Q: What is the target, and where does the binder sit?

A: The target is a bacterial NosL family protein, possibly a single domain of it. A 64-residue minibinder is modelled against a patch of its loops, rich in methionine, glycine and aromatic residues. All structures and binding effects here are computed, and would need experiments to confirm them.

Q: Here is the target sequence: MGRKTKFFSGLAAGAVLFFICASAQADEKKPVEVKKSDKCSVCGMFVAGYPNWISQIIFSDGTYAVFDGPKDMFRYYFNIAKYNPAKKQTDIVAIYVTEYYSAKPAEARKLYFVQGSDVNGPMGAEFIPIESQDKAKEFLKDHHGKKILKFDEIKKEDLR

And here is the starting binder: QEYFEFYDFNGNYIRVPGDDLEEIRRAIEEAAEGLTPEQRRPFYIHMKFALEEFLERLRRRRQQ

Here is the predicted structure of the unmutated complex.
């Protein structure tokens, strides 16, 4: 007889869960527009002169670090406490590098990095970020690269 | 006239006539004055890259 209130409570709980999950996608961050005053957080050089090499790490509080290439970005990533003691890897919401062929920002975790090629960046030898495995294999052959790595396959030892 | 162009460690924009390699060398050395060893290392690495890119651009232009 008067038990319909229990039914409504069950539906409201399900709806609240969906709304909470939907509002949690605020972690997606777009690439930052690099300013002329922005310096590489590792080497200290201004990055605006090297638009094809700009890399960036974006934190959950909206602050960011920029770099003049993927190599210095990885140096920072593997030792964030050295460069910014207030930050941890778990504070990172996005990592962008400049994709080699398009010259556009791309999510580093979705790319293929060619190590040991004859293509240098502003800080010398680099990890060359490429949008697809097939293009990375072609680049590897054309530029005498050593190996192709995904983001999570790159280790601190690879930076030497 | 082509110019060799770079940002120094303080953000100053430097332009040097590209047909005078000695002037380019002097501008790089002047920009390096007063830098610490820690600053000078990345500065010279950047200058090597910028000069190599510039010389390649000049080479390609002469082939046209």
């Amino acid at each position: 007889m008067g038990r319909k209130t229990k039914f409504f409570s069950g539906l409201a709980a399900g709806a609240v869960l969906f709304f909470i999950c939907a509002s949690a996608q605020a972690d997606e961050k777009k690439p930052v527009e690099v300013k002329k005053s922005d310096k590489c957080s590792v080497c200290g050089m201004f990055v605006a002169g090297y638009p094809n090499w700009i890399s960036q790490i974006i934190f959950s509080d909206g602050t960011y670090a920029v770099f003049d290439g993927p190599k210095d970005m990885f140096r920072y990533y593997f030792n964030i406490a050295k460069y910014n003691p207030a930050k941890k890897q778990t504070d990172i919401v996005a990592i962008y590098v400049t994709e080699y062929y398009s010259a556009k920002p791309a999510e580093a975790r979705k790319l293929y990095f060619v190590q040991g090629s004859d293509v240098n960046g502003p800080m010398g030898a680099e990890f060359i970020p490429i949008e697809s495995q097939d293009k990375a294999k072609e680049f590897l052959k054309d530029h005498h690269g050593k190996k192709i790595l995904k983001f999570d396959e790159i280790k601190k030892e690879d930076l030497r | 006239q082509e110019y060799f162009e770079f940002y120094d460690f303080n953000g100053n924009y430097i332009r040097v006539p590209g047909d005078d390699l000695e002037e380019i060398r002097r501008a790089i050395e002047e920009a390096a004055e007063g830098l610490t060893p820690e600053q000078r290392r990345p500065f010279y690495i950047h200058m090597k890259f910028a000069l190599e890119e510039f010389l390649e651009r000049l080479r390609r232009r002469r082939q046209q």

Which residues meet?

A: On the binder's second helix, P42 rests against target C43 and M123, F43 against target M45, and I45 against target M123. Binder H46 nestles among target M45, Y50, D68, P122 and M123, hydrogen-bonding to Y50 and D68. Binder F49 lies against target Y50, W53 and N120 through P122. Outside the helix, binder Y7 meets target G49, and binder F9 meets target G44 and M45. Each trial changes the parent, meaning the best binder so far.

Q: In the first trial, do N10Y and Y13L improve binding, or are they a liability?

A: They improve predicted binding, and both enter the parent. Loop position 10 only grazes target F46 before and after, and position 13, on the second strand, has no lasting contact. The contacts don't explain the gain.

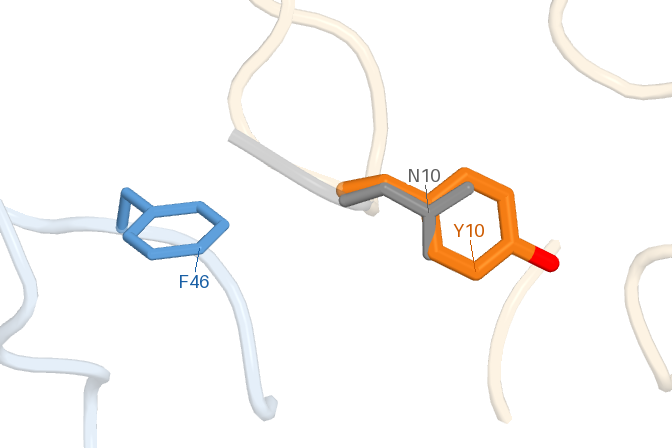
N10Y beside target F46, with the old side chain gray, the new one orange and the target blue. Only one of the repeated predictions is pictured each time, with dashes for its possible hydrogen bonds; the text follows the consensus of the predictions, so the two can differ.

Q: After F43Y, how well does this binder bind?

A: Probably far less well, so the parent stays. Binder F43 lies against target M45, and with tyrosine the binder has no reliable placement. The added hydroxyl may be hard to accommodate beside a nonpolar methionine.

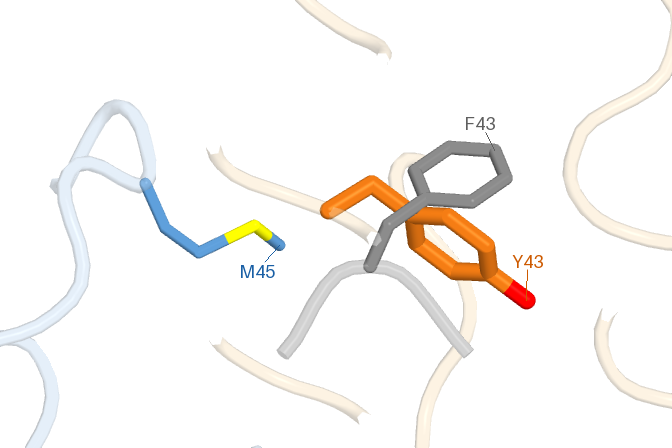
F43Y beside target M45.

Q: What would you expect if D8M were applied and tested against the target?

A: Expect much weaker binding, likely. Binder D8, on the first strand, only brushes target F46, yet the variant has no dependable pose. The aspartate may support the binder's own shape, since its contacts offer no explanation.

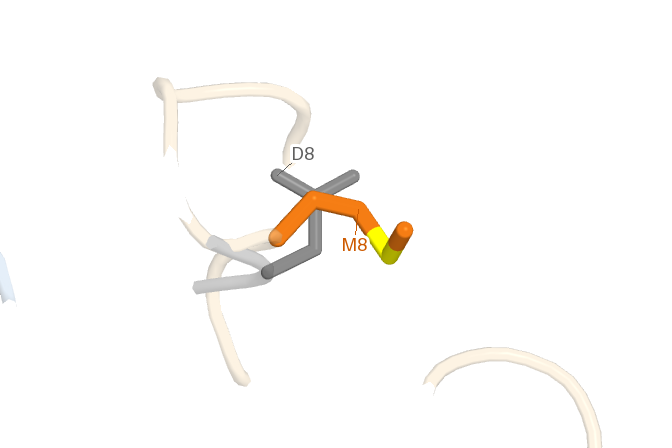
D8M, with the variant laid onto the parent's pose.

Q: Is binding worse or better with D8A and F9L?

A: Far worse, by prediction. The aspartate goes, along with the loop ring that covers target G44 and M45, and no convincing complex forms. This trial alone can't apportion the blame.

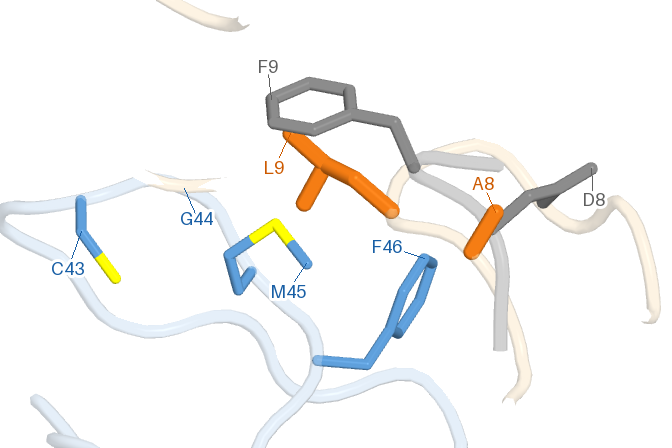
D8A and F9L laid onto the parent's pose, near target C43, G44, M45 and F46.

Q: Do I45R and E52Q make this a weaker binder?

A: No, a stronger one in the prediction, and both are carried forward. Binder R45 keeps the contact with target M123, plausibly through its long hydrocarbon stem, despite nearing the positive charge of target K71. Binder H46 gains a backbone-to-backbone hydrogen bond with target P122. Position 52, further along the helix, makes no consistent contact either way, but neither change can be credited alone.

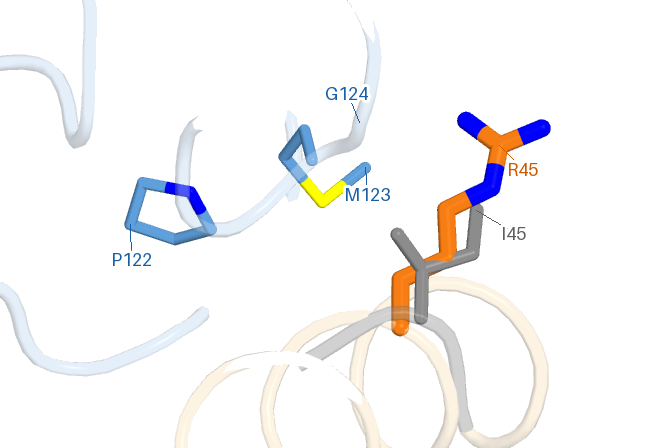
I45R beside target P122, M123 and G124.

Q: Does A50L improve binding to the target?

A: No, it's predicted to be roughly neutral, and the parent keeps alanine. Leucine reaches from the helix to rest on target Y50, which alanine only skims, but the extra contact brings no evident benefit.

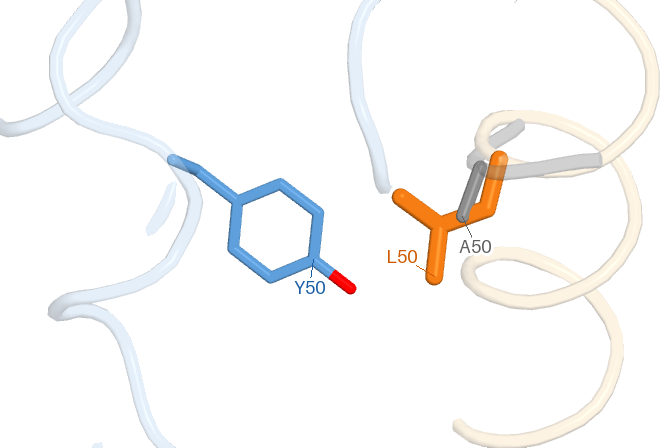
A50L beside target Y50.

Q: Do D8Q and F43W help, or are they a liability?

A: They're a large predicted liability, leaving the binder's placement uncertain. Tryptophan may be too bulky where F43 meets target M45, though losing binder D8 could be enough by itself.

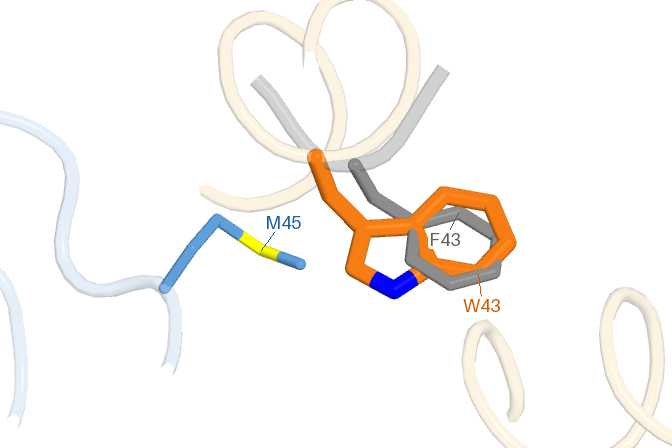
F43W laid onto the parent's pose, beside target M45.

Q: After D8N and H46F, how well does it bind?

A: Probably much less well. Phenylalanine keeps histidine's neighbours but cannot hydrogen-bond to target D68, and the backbone bond to target P122 also disappears. Binder N8 grazes target F46 just as aspartate does. Either change could contribute.

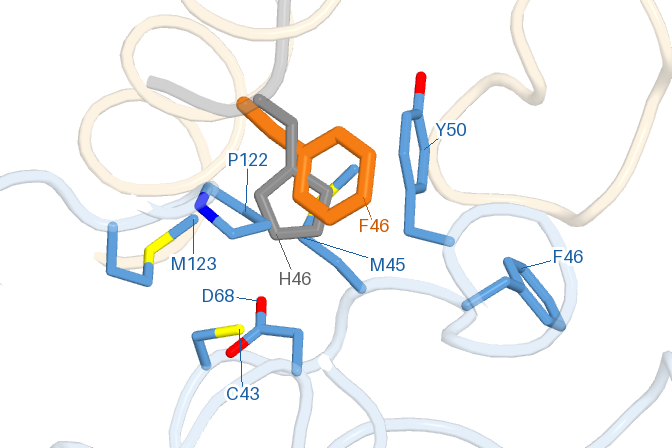
H46F among target M45, Y50, D68, P122 and M123.

Q: What would you expect from P42W with F49H?

A: Expect far weaker binding. Binder W42 still touches target C43 and M123. Binder H49 keeps most of phenylalanine's contacts and adds hydrogen bonds to target W53 and the backbone of target N120 and G121. Those bonds may not repay burying a more polar ring, or tryptophan may fit poorly.

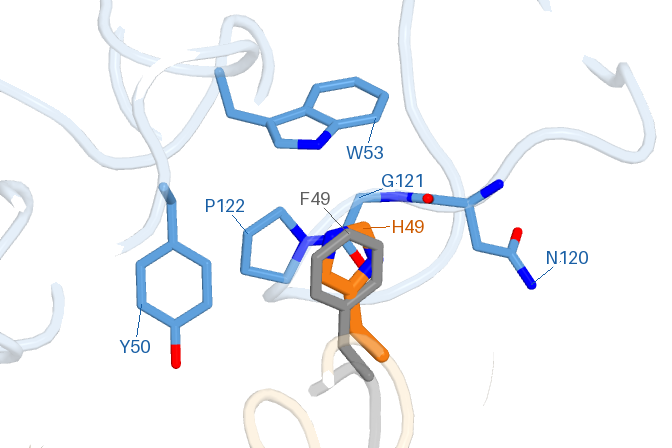
F49H among target Y50, W53, N120, G121 and P122.

Q: Is binding worse or better with F49L?

A: Much worse, as modelled, with no trustworthy pose. Leucine is also hydrophobic, so the patch formed by target Y50, W53 and N120 through P122 seems to need a broad, flat ring.

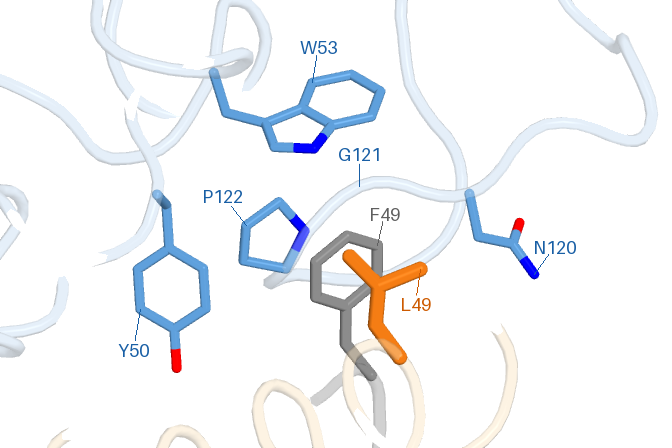
F49L among target Y50, W53, N120, G121 and P122.

Q: Do P42S and R45H make this a weaker binder?

A: Yes, it's predicted to be weaker. Both positions still touch target M123, but serine loses target C43, perhaps because it offers less nonpolar surface. Histidine removes the close approach of like charges at target K71, without rescuing the pair.

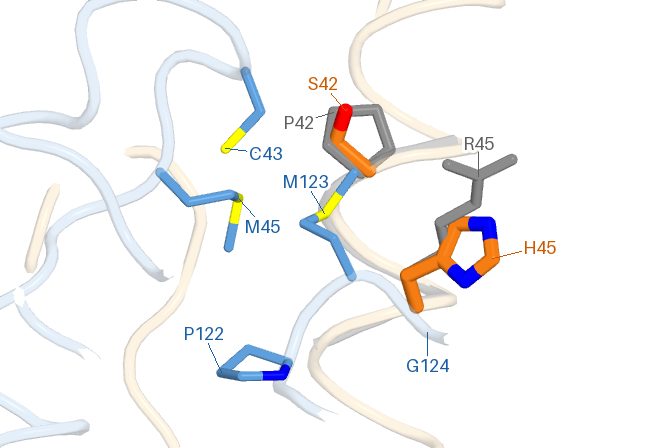
P42S and R45H near target C43, M45, P122, M123 and G124.

Q: Do R45S and F49H improve binding?

A: No, they make computed binding worse. Serine keeps target M123 and hydrogen-bonds to the backbone of target P122, histidine bonds to that of target N120 and G121, and binder Y7 gains contact with target G49. Again, extra hydrogen bonds may not make up for a less hydrophobic surface.

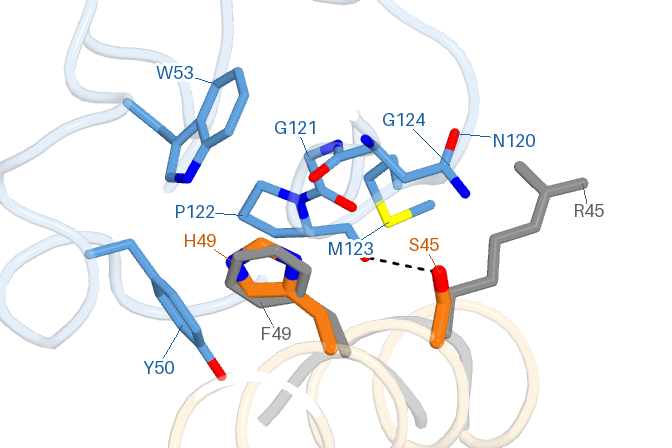
R45S and F49H near target Y50, W53 and N120 through G124.

Q: Does F9L alone improve binding, or is it a liability?

A: Neither; it's predicted to be about neutral, so the parent keeps F9. Leucine gives up target G44 but holds target M45, which apparently suffices. That points to D8A in the earlier pairing, although the parent then was different.

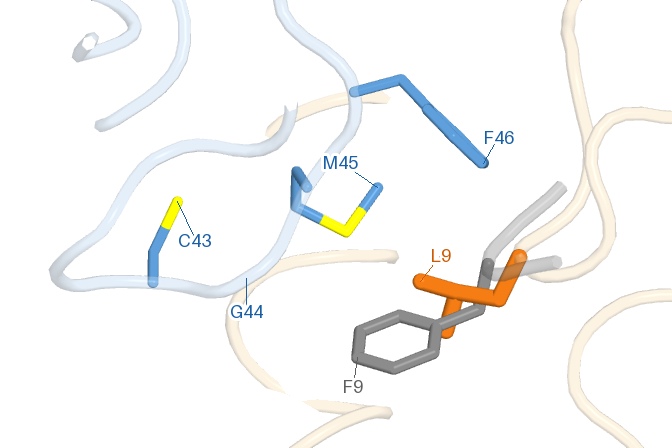
F9L near target C43, G44, M45 and F46.

Q: After H46R and F49L, how well does it bind?

A: Probably far less well, and no clear binding arrangement emerges. Arginine may not fit histidine's niche beside target D68, but F49L is so damaging alone that arginine can't be judged.

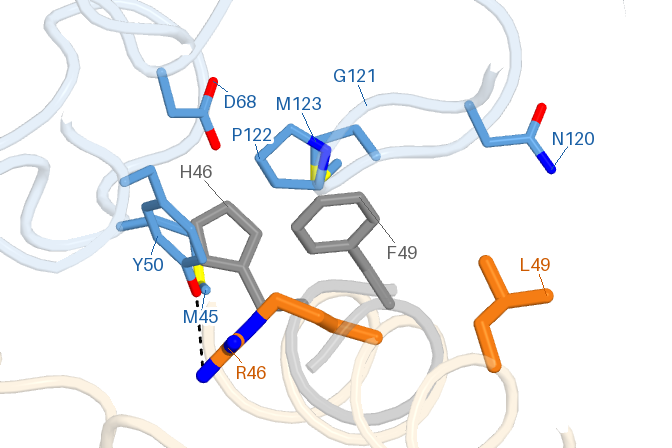
H46R and F49L near target M45, Y50, D68 and N120 through M123.

Q: What would you expect from H46F by itself?

A: Expect weaker binding, likely. The ring touches the same target residues, but the hydrogen bonds to target D68 and the target P122 backbone are gone. With the change isolated, histidine's polar bonding looks valuable beyond the space it fills.

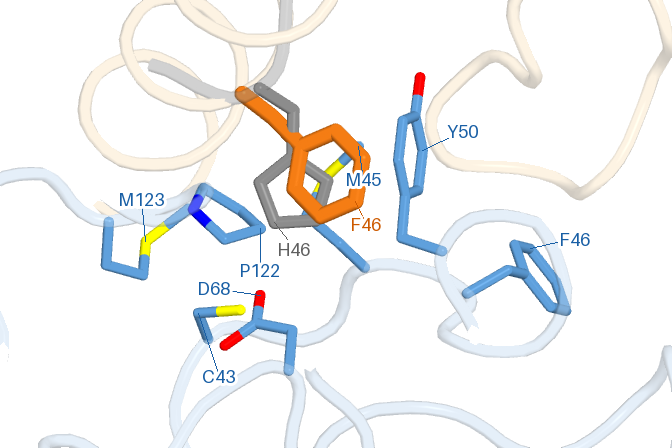
H46F among target C43, M45, F46, Y50, D68, P122 and M123.

Q: Is binding worse or better with P42I?

A: Better, by prediction, and it joins the parent. Isoleucine keeps target C43 and trades target M123 for target M45, so its branched hydrocarbon may suit that sulfur-containing pair. Binder Y7 gains target A48 and G49, binder R45 is no longer close to target K71, and binder H46 loses its backbone bond to target P122. A small overall shift may therefore contribute.

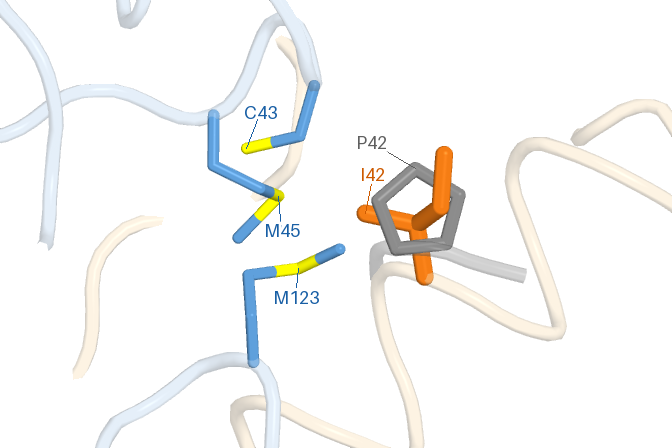
P42I near target C43, M45 and M123.

Q: Do Y10E and R45H make this a weaker binder?

A: Yes, weaker as modelled. Binder H45 only skims target P122, M123 and G124, whereas arginine rests against M123, although binder I42 now reaches that methionine. Position 10 still just brushes target F46. Looser packing at 45 is a plausible cause, but the new glutamate could also matter.

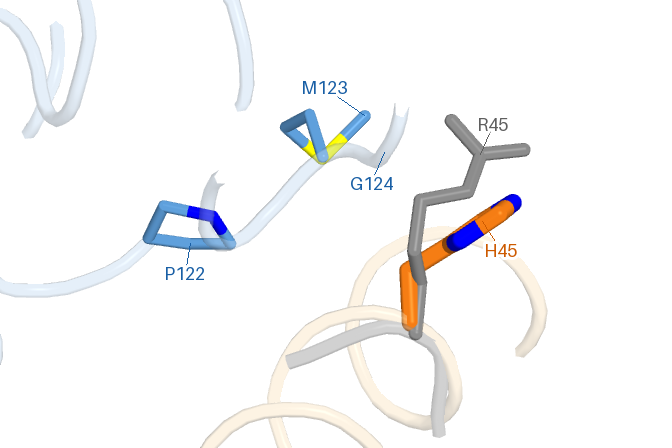
R45H beside target P122, M123 and G124.

Q: Which design is best overall?

A: The one carrying N10Y, Y13L, P42I, I45R and E52Q. It is predicted to bind far better than the start, with a confidently modelled interface. Its sequence is: QEYFEFYDFYGNLIRVPGDDLEEIRRAIEEAAEGLTPEQRRIFYRHMKFALQEFLERLRRRRQQ

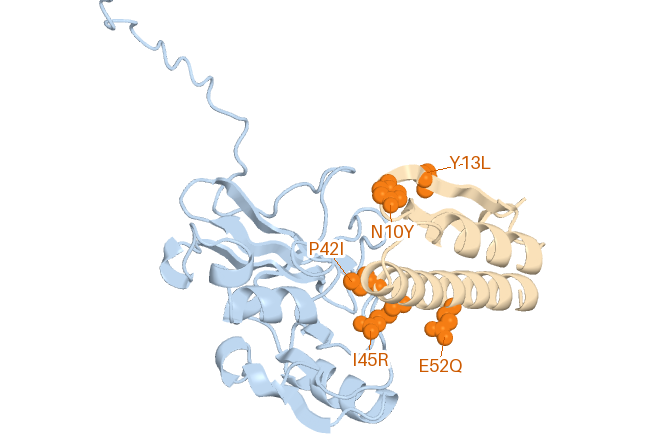
The final complex, with the target pale blue, the binder pale orange and side chains that differ from the start as orange spheres.

Q: So what does this target want from a binder?

A: The predictions favor a largely hydrophobic helix face around one polar anchor, binder H46, bonded to target D68. They favor isoleucine at 42 against target C43 and M45, phenylalanine at 43 against target M45, and phenylalanine at 49 against target Y50, W53 and N120 through P122. Arginine at 45 appears to suit target M123, though it is only ever changed alongside another position. Beside the helix, binder Y7 covers target A48 and G49, and position 9 accepts phenylalanine or leucine.

They also favor keeping binder D8, despite its slight contact, and avoiding tyrosine at 43, phenylalanine at 46 and leucine at 49. Histidine at 45 or 49 and tryptophan at 42 or 43 are suspect too, though only from paired changes. Added contacts or hydrogen bonds do not by themselves mean better predicted binding.